# Designing a minibinder for an ArsR/SmtB family transcription factor

The target is a metalloregulator ArsR/SmtB family transcription factor from an unclassified Pelagibacterium.

Target sequence: MDDDSIFRALSDPTRRAIFEKLADGSRNASALREGFGISQPAMSQHLGVLVGAGLVRQEREGRFVNYEVDPEGVGRIGRWLARYRAYWPARMADLGEVLKEMDQ

Starting binder sequence: MSKKKKSDKELLKKAIKILFSIFEGLLDFADGDPDGDDDDIEKMEEWSEEAFEEAEEILEEMAS

In silico complex, binder last:
């Protein structure tokens, strides 16, 4: 939908770290906050941006709201990057090192 | 090519790491450092196409 929303959502290193943490398992905002040393309003804002960009989805579990990576959102990141990969070839070497790790 | 189905969770984490590494490179480029080098760009294009395709295959496998 809005390509700029992906870039803006992931331009903050804290939001990228939150996203990676959620890939490891769904969590509520309080559990996430403990690992990042940020205020509850700041975590709520980060999660709101990630949800608004379609990267994270909310799941109600009783009284709690859990957050998890939206699988569709991971695909949107990949498609967004594919549109712009001609513009950042200098950084693709780092990707190759990670892929060698996967080919064990 | 080794397309191994471990768990979807492990594949997702690896795909995210690959994509975020690319994204951080984009952020460095967007900062507009004037010493960006055309030679580096050409050398990286060949490598990046193979690496990016593998990341896309992981993401498509998880989406299907």
């Amino acid at each position: 939908m809005d390509d700029d929303s992906i870039f803006r959502a992931l331009s903050d290193p804290t939001r990228r770290a939150i996203f990676e943490k959620l890939a490891d398992g769904s969590r509520n905002a309080s559990a996430l906050r403990e690992g990042f040393g940020i205020s509850q309003p700041a975590m709520s804002q980060h999660l709101g941006v990630l949800v608004g960009a379609g990267l994270v989805r909310q799941e109600r579990e009783g009284r709690f709201v859990n957050y998890e990576v939206d699988p569709e959102g991971v695909g949107r990141i990949g498609r967004w990057l594919a549109r712009y990969r001609a513009y950042w070839p200098a950084r693709m070497a780092d990707l190759g090192e990670v892929l060698k790790e996967m080919d064990q | 090519m080794s397309k191994k189905k471990k768990s979807d969770k492990e594949l997702l984490k690896k795909a995210i790491k690959i994509l975020f590494s690319i994204f951080e490179g984009l952020l460095d480029f967007a900062d507009g450092d004037p010493d960006g080098d055309d030679d580096d760009i050409e050398k990286m294009e060949e490598w990046s196409e193979e690496a990016f395709e593998e990341a896309e295959e992981i993401l498509e496998e998880m989406a299907s």

All structures and binding outcomes here come from prediction, and none has been measured.

## The middle of the binder's first helix

What happens when the binder has tyrosine in place of Phe20 and glutamine in place of Asp28? The calculation disfavors this mutant. Neither it nor the starting design has a reliable placement on the target, so contacts cannot explain the difference. The starting design remains the parent sequence, the best so far and the basis for the next mutant.

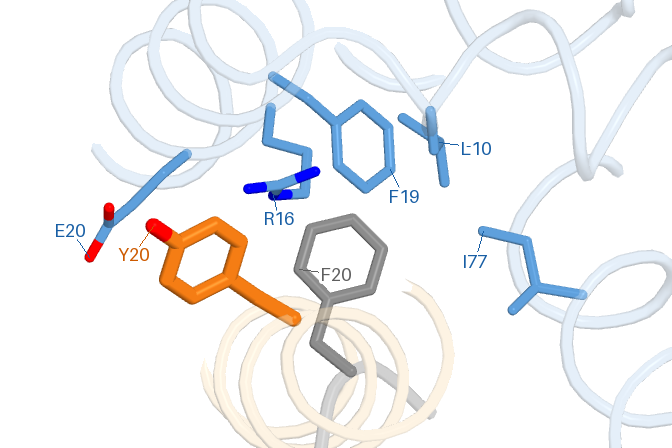
Tyrosine in place of Phe20 near target Leu10, Arg16, Phe19, Glu20 and Ile77, with the old side chain gray, the new one orange and target residues blue. Throughout, dashed lines are the polar contacts of just the one model drawn; the description keeps to bonds found in a majority of the models.

How does the binder fare with asparagine in place of Asp28 and, in its second helix, alanine in place of Glu45? Predicted affinity is about the same. Removing these negative charges leaves the binding mode unresolved, and neither substitution is kept.

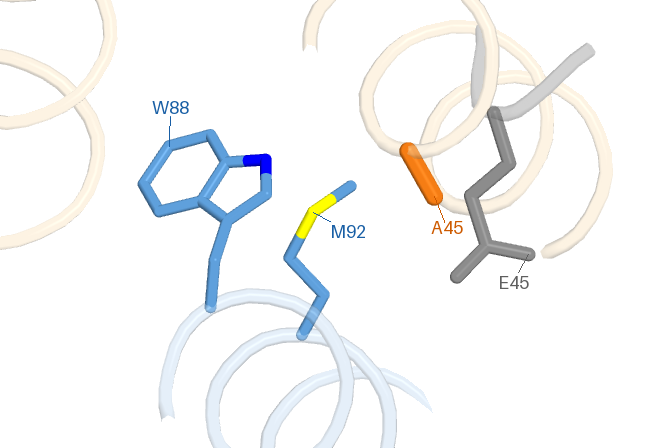
Alanine in place of Glu45 near target Trp88 and Met92, with the old binder overlaid on the new pose.

What follows from tyrosine in place of Leu19 and isoleucine in place of Phe23? The modelled interface improves, and this mutant becomes the parent sequence. The binder now has a well-defined position: Tyr19 lies against target Val74, Ile77, Gly78 and Leu81, while Ile23 meets target Leu10. Glycine has no side chain, which plausibly leaves room for the tyrosine ring to lie along the target helix. The smaller isoleucine may also fit more easily than phenylalanine, but the two effects cannot be separated.

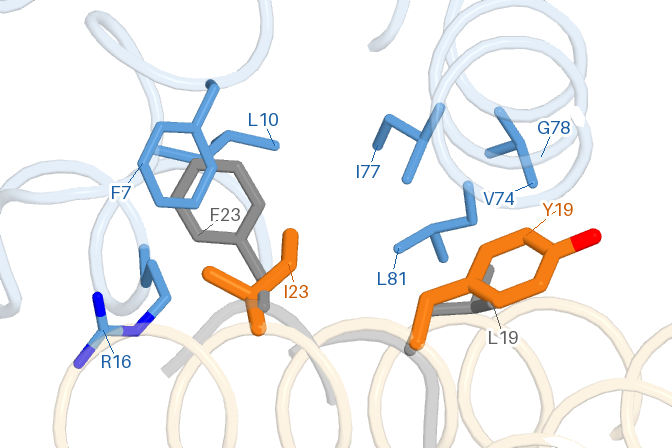
Tyrosine in place of Leu19 and isoleucine in place of Phe23 among target Leu10, Val74, Ile77, Gly78 and Leu81, with the old binder overlaid on the new pose.

What is the effect of arginine in place of Leu26 and valine in place of Ala30? There is a predicted loss, and the parent sequence stays. Leu26 rests on target Trp80 and Trp88, and Ala30 on target Leu95, whereas the mutant cannot be placed reliably. A charge near the tryptophans could contribute, as could valine, which suits helices less well than alanine.

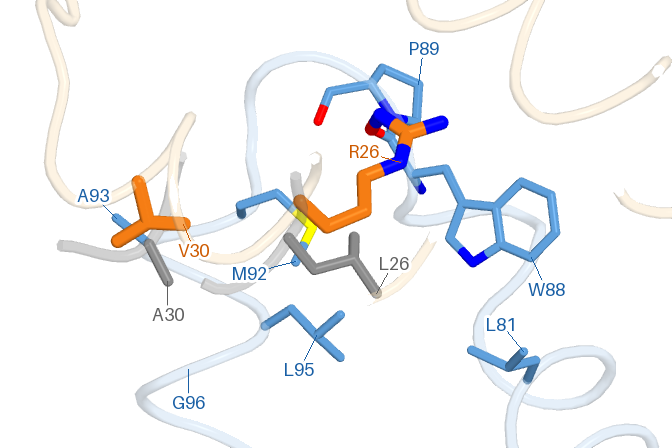
Arginine in place of Leu26 and valine in place of Ala30 near target Leu81, Trp88, Met92 and Leu95.

How does the calculation treat phenylalanine in place of Leu12, tryptophan in place of Tyr19, isoleucine in place of Leu26 and leucine in place of Glu56? It strongly disfavors the mutant, which is dropped. The binding mode becomes uncertain. In the parent sequence, Leu12 and Tyr19 both touch target Val74, so enlarging both may crowd that patch. Isoleucine also changes the shape offered to the target's tryptophans, while Glu56 has no lasting target contact to lose.

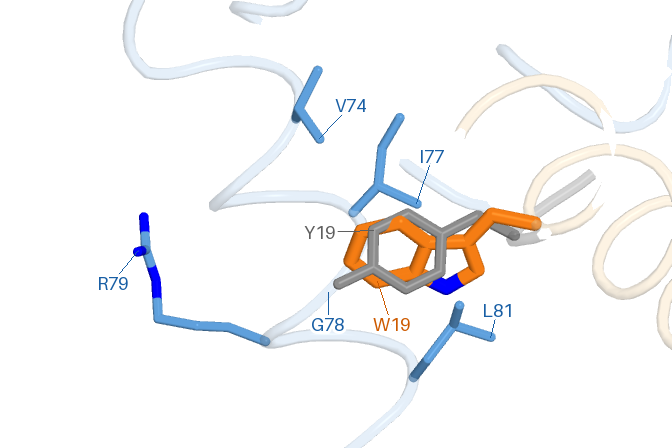
Tryptophan in place of Tyr19 near target Val74, Ile77, Gly78 and Leu81, with the mutant overlaid on the earlier pose.

What comes of arginine in place of each of Lys9, Lys17 and Leu26, with methionine in place of Phe29? Predicted affinity is essentially unchanged, and the parent sequence stands. Arg9 moves a hydrogen bond from the backbone of target Asp24 to that of Ala23, and Arg17 preserves the salt bridge to target Glu20. Arg26 trades the target's tryptophans for Tyr84, and Met29 gives up target Met92. Elsewhere, Ile23 gains target Trp80 and Leu27 loses target Phe7. Arginine at 26 can therefore be accommodated in some combinations.

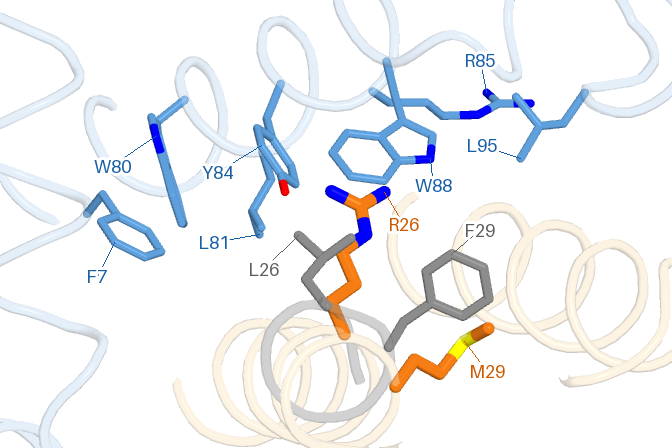
Arginine in place of Leu26 and methionine in place of Phe29 near target Trp80, Tyr84 and Trp88.

What about valine in place of Ile16 and methionine in place of Leu26? This mutant is inferior by the score and is set aside. Ile16 touches target Phe19 and Val74, and Leu26 the target's tryptophans, but the mutant has no dependable pose. Both substitutions retain hydrophobic character, and the contacts offer no clear explanation.

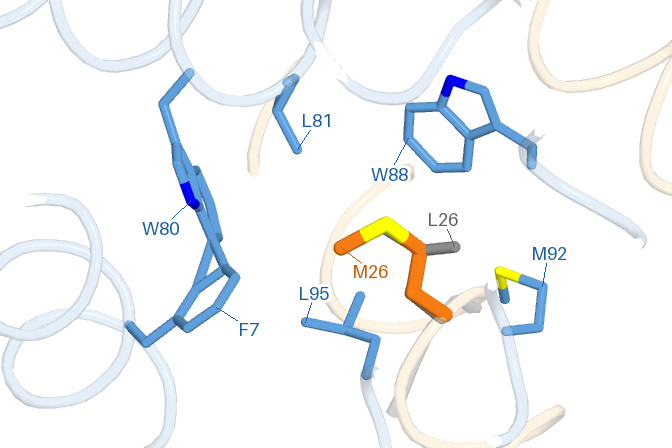
Methionine in place of Leu26 near target Trp80, Leu81 and Trp88.

## The second helix, facing target Arg85 and Trp88

What results from alanine in place of Leu12, leucine in place of Glu49 and threonine in place of Phe52? Predicted affinity is lower, so the parent sequence is retained. The mutant's position is uncertain. Phe52 spans target Gly78, Leu81, Ala82 and Arg85, a surface that a small polar threonine probably cannot cover. The substitutions also shorten the side chain at target Val74 and remove Glu49's salt bridge to target Arg85, so no single cause is established.

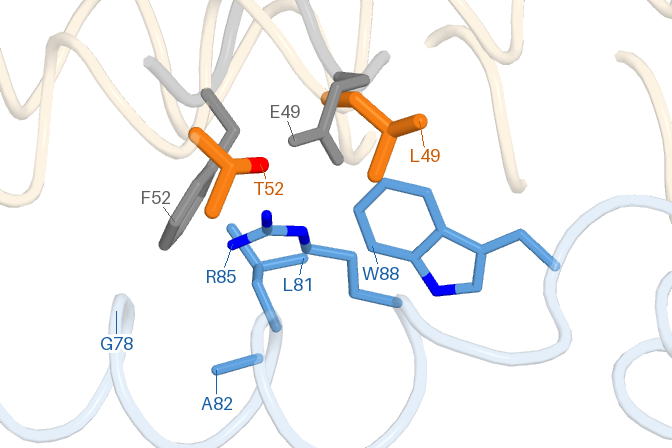
Threonine in place of Phe52 and leucine in place of Glu49 near target Gly78, Leu81, Ala82, Arg85 and Trp88.

How does a mutant perform with asparagine in place of both Gly25 and Ser48, glycine in place of Glu45 and leucine in place of Glu49? It brings a predicted gain, and all four substitutions are carried forward. Leu49 exchanges the salt bridge to target Arg85 for packing against target Trp88, which Asn48 still touches and Phe52 now reaches. Gly45 only grazes the target's Trp88 and Pro89, where glutamate rested, and Phe29 gains target Gly96. Position 25 has no regular partner before or after. A less charged surface around the tryptophan may account for the gain.

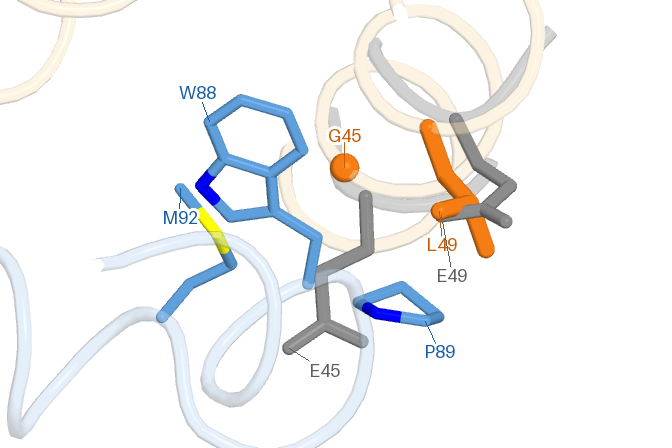
Glycine in place of Glu45 and leucine in place of Glu49 near target Trp88, Pro89 and Met92, with the old binder overlaid on the new pose.

## The target's last helix and neighboring surfaces

What do methionine in place of Leu26, lysine in place of Ala30 and aspartate in place of Glu53 do together? The calculation favors them, making this mutant the parent sequence. Position 26, by now touching target Trp80 and Leu99, extends to Leu81, Trp88 and Leu95. Lys30 keeps alanine's contact with target Leu99, adds Phe7 and Lys100, and forms a salt bridge with Asp103. Asp53 pairs with target Arg85, where glutamate had no steady partner.

Flexible methionine seems suited to this hydrophobic hollow, and lysine offers both a nonpolar stem and a charged tip. Since methionine at 26 also appears in an earlier disfavored mutant, its value may depend on the surrounding sequence.

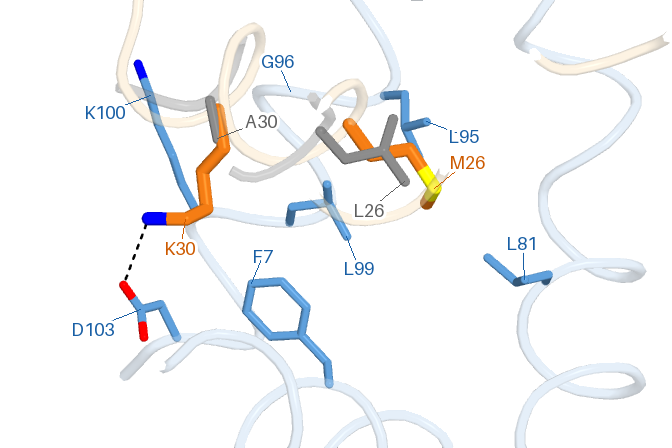
Methionine in place of Leu26 and lysine in place of Ala30 near target Phe7, Leu81, Leu95, Leu99, Lys100 and Asp103.

What is predicted for phenylalanine in place of both Lys13 and Ile41, glutamate in place of Phe20 and tyrosine in place of Asn25? The modelled interface deteriorates sharply, and the mutant is discarded. It has no reliable pose. Phenylalanine cannot reproduce Lys13's salt bridge to target Asp24. Glutamate at 20 puts a negative charge where the ring lay against target Leu10, Arg16, Phe19, Glu20 and Ile77, plausibly repelling the target's own glutamate. The larger residues at 25 and 41 might also crowd target Met92.

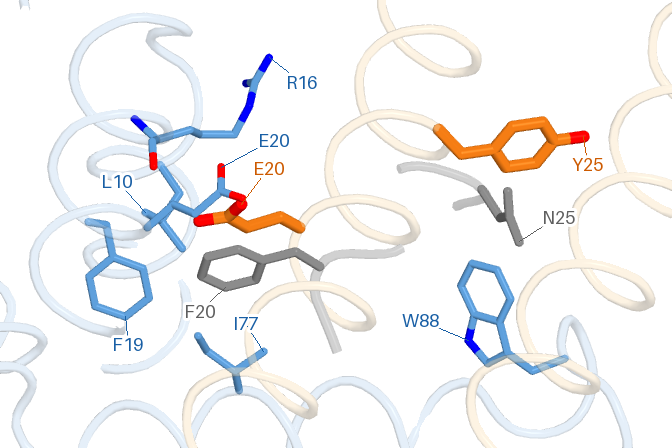
Glutamate in place of Phe20 and tyrosine in place of Asn25, shown with target Leu10, Arg16, Phe19, Glu20, Ile77 and Trp88.

How does the binder respond to lysine in place of Met26, threonine in place of Leu27 and glutamate in place of Leu49? The predicted loss is large, and the parent sequence is unchanged. The binder no longer settles into a clear position. All three substitutions make packing residues more polar: Met26 in the hydrophobic hollow, Leu27 against target Phe7 and Ser11, and Leu49 against target Arg85, Trp88 and Pro89. Their combined cost is the likely cause, since earlier designs hold a pose with arginine at 26 and glutamate at 49.

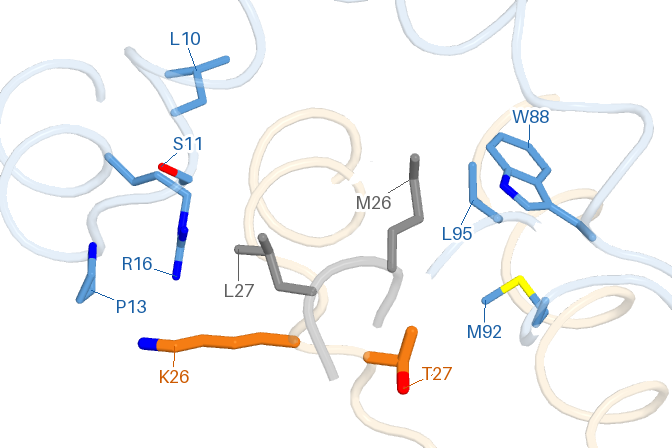
Lysine in place of Met26 and threonine in place of Leu27 near target Leu10, Ser11, Trp88 and Leu95, with the mutant overlaid on the earlier pose.

## The edges of the interface and the packing between them

What changes with alanine in place of Lys9 and lysine in place of Glu24? Predicted affinity is higher, and both enter the parent sequence. The contacts do little to explain this. Ala9 loses lysine's packing and backbone hydrogen bond with target Asp24, while position 24 only brushes target Arg16 in either form. Elsewhere, Glu42 and Glu46 reach target Pro89, but Met26 loses target Leu95 and Asp31 approaches the like-charged target Asp103.

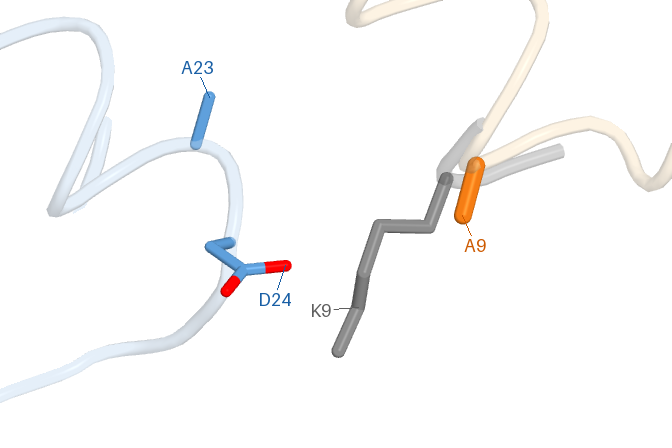
Alanine in place of Lys9 near target Ala23 and Asp24.

Where do valine in place of Phe29, methionine in place of Leu59 and tyrosine in place of Met62 leave the design? The mutant is superior by the score and takes over as the parent sequence. Val29 retains target Met92 but gives up Gly96, and Met59 keeps target Val74. Tyr62 meets target Pro71, whereas methionine had no steady contact. Aromatic rings often pack well on proline, which may help here. Leu12 also reaches that proline, and Met26 picks up target Leu81 and Leu95, although Lys17 loses its salt bridge to target Glu20.

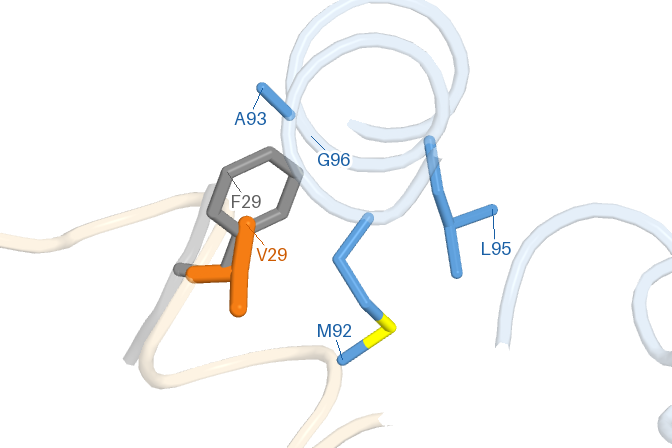
Valine in place of Phe29 near target Met92, Ala93, Leu95 and Gly96.

What is the result of isoleucine in place of Leu12, aspartate in place of Val29 and valine in place of Phe52? Predicted affinity is much lower, and none is adopted. The mutant's placement is unresolved. Valine is probably too short to replace Phe52's broad contact, which runs from target Gly78 to Trp88, echoing the mutant with threonine there. A charge beside target Met92 and a reshaped side chain at target Pro71 and Val74 could also contribute.

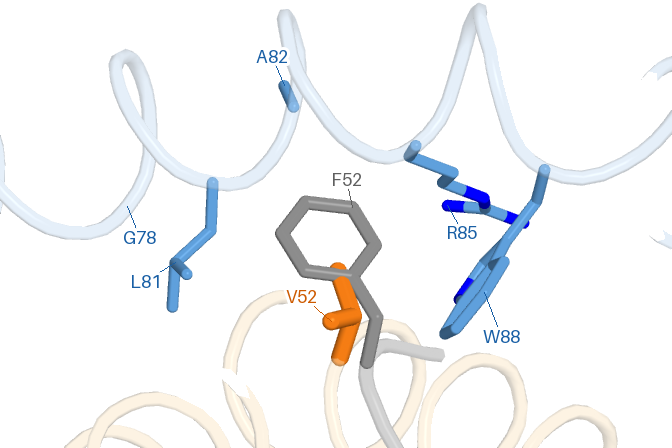
Valine in place of Phe52 near target Gly78, Leu81, Ala82, Arg85 and Trp88.

How do methionine in place of Lys13, leucine in place of Ile16, tryptophan in place of Ile23 and asparagine in place of Glu42 affect the design? The modelled interface deteriorates, so the parent sequence stays. Met13 still touches target Ala23 and Asp24 but cannot form the salt bridge. Leu16 adds target Ala23 and Val69, and position 42 remains marginal. Trp23 reaches target Phe7 and hydrogen-bonds to the backbone of target Leu10, but loses packing on Leu10 and Leu81. Its bulk may displace neighboring Leu27, which loses target Phe7 and Ser11.

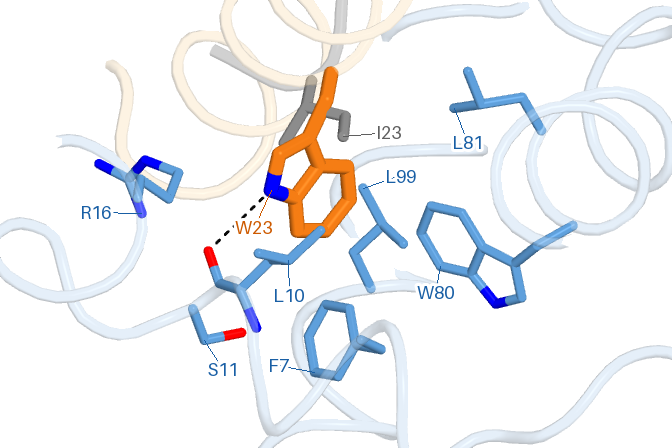
Tryptophan in place of Ile23 near target Phe7, Leu10, Ser11, Trp80 and Leu81.

## The patch around target Phe19

What happens with valine in place of Ile16 and leucine in place of both Phe20 and Ile41? The calculation rates this mutant about level with the parent sequence, which is kept. Val16 holds target Phe19 and Val74 and adds Ala23. Leu20 meets the same target residues as phenylalanine, namely Leu10, Arg16, Phe19 and Glu20, suggesting that a ring is unnecessary here. Leu41 stays on target Met92, and Lys17 now rests against target Glu20.

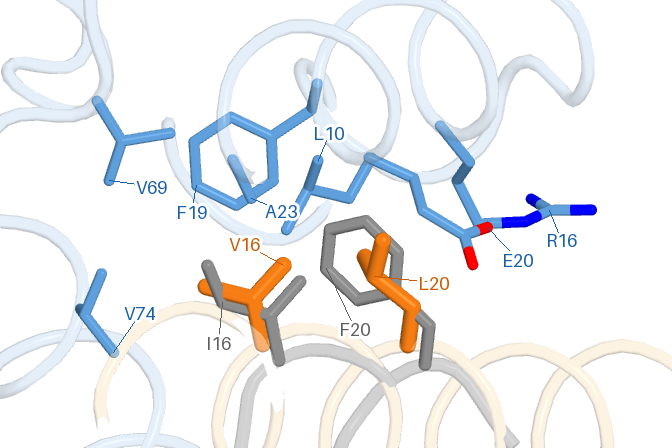
Leucine in place of Phe20 and valine in place of Ile16 near target Leu10, Arg16, Phe19, Glu20, Ala23 and Val74.

What follows from phenylalanine in place of Met26, glycine in place of Val29, aspartate in place of Asn48 and tryptophan in place of Asp53? The mutant is far inferior by the score and is not kept. No trustworthy pose emerges. A rigid ring may fit poorly where Met26 lies among target Trp80, Leu81, Tyr84, Trp88, Leu95 and Leu99. The other substitutions remove the side chain at target Met92, add a charge beside target Trp88 and eliminate the salt bridge to target Arg85. Any of these could matter.

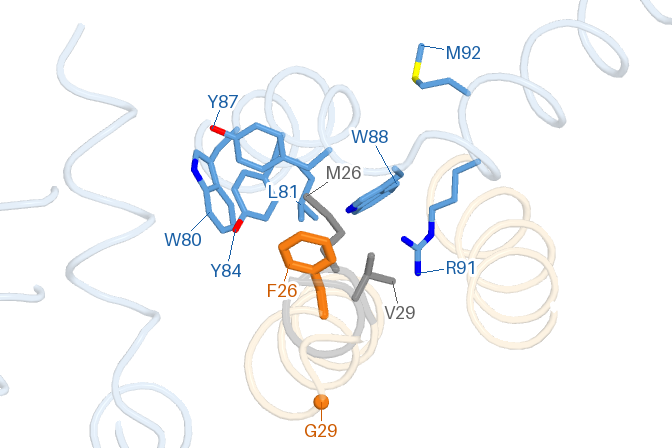
Phenylalanine in place of Met26 and glycine in place of Val29 near target Trp80, Leu81, Tyr84, Trp88 and Met92.

How does the design fare with arginine in place of Ser7, valine in place of Ile16, leucine in place of Phe20 and glutamate in place of Asp38? The result is a predicted gain, and the mutant becomes the parent sequence. Val16 again adds target Ala23, Leu20 preserves phenylalanine's contacts, and Lys17 meets target Glu20, while Met44 loses target Met92. The same pair at 16 and 20 made no clear difference alongside Leu41, so Arg7, Glu38 or the retained Ile41 may matter. Positions 7 and 38 make no steady target contact, and the gain remains unexplained by the contacts.

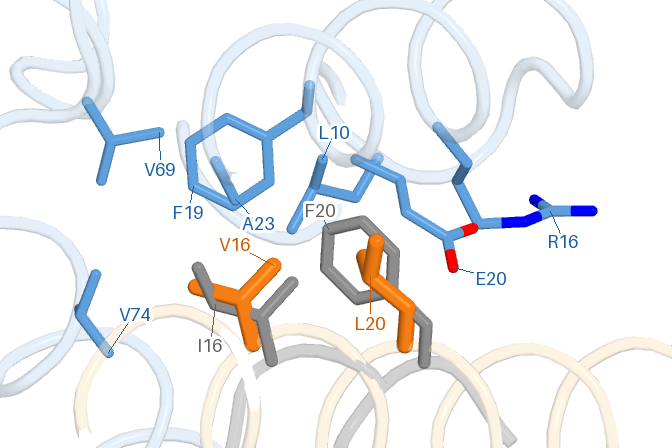
Leucine in place of Phe20 and valine in place of Ile16 beside target Leu10, Arg16, Phe19, Glu20, Ala23 and Val74.

## What the target wants from a binder

This last mutant is the best overall, with a confidently modelled interface and a predicted affinity far above that of the starting design.

Final binder sequence: MSKKKKRDAELLKKAVKIYLSIIKNMLDVKDGDPDGDEDDIEKMGEWNLEAFDEAEEIMEEYAS

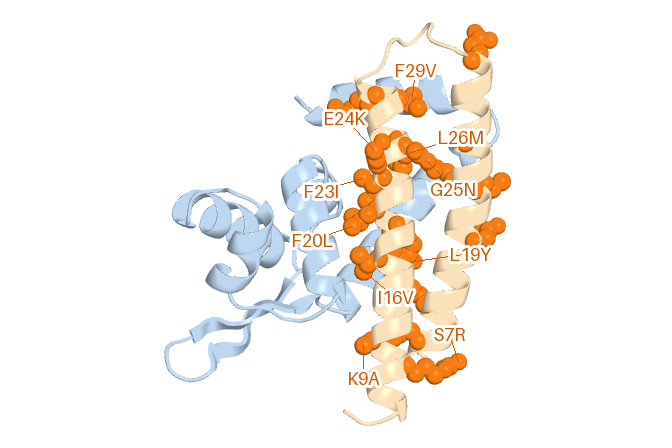
The final complex, with the target pale blue, the binder pale orange and side chains that differ from the start shown as orange spheres.

The predictions favor a largely hydrophobic face built from both binder helices. Every mutant combines substitutions, so preferences at individual positions are inferences. At the center, the favored designs place Tyr19 over target Val74, Ile77, Gly78 and Leu81, a compact Ile23 against target Leu10 and Trp80, and a flexible Met26 among target Tyr84, Trp88, Leu95 and Leu99. The second helix supplies the ring of Phe52 across target Gly78 and Ala82, and Leu49 against target Trp88.

Around this core, the calculation accepts modest aliphatic side chains at 16 and 20 for target Phe19, at 27 for target Phe7, and at 29 and 41 for target Met92. Leu12, Met59 and Tyr62 cover the patch formed by target Pro71 and Val74. Complementary charges suit the rim, with Lys13 facing target Asp24, Lys30 facing target Asp103 and Asp53 facing target Arg85.

The predictions disfavor combinations that shrink Phe52, put tryptophan at 19 or 23, or add negative charge at 20 or 29. They also weigh against giving up the salt bridges at 13 and 53, or making several hydrophobic packing positions polar at once.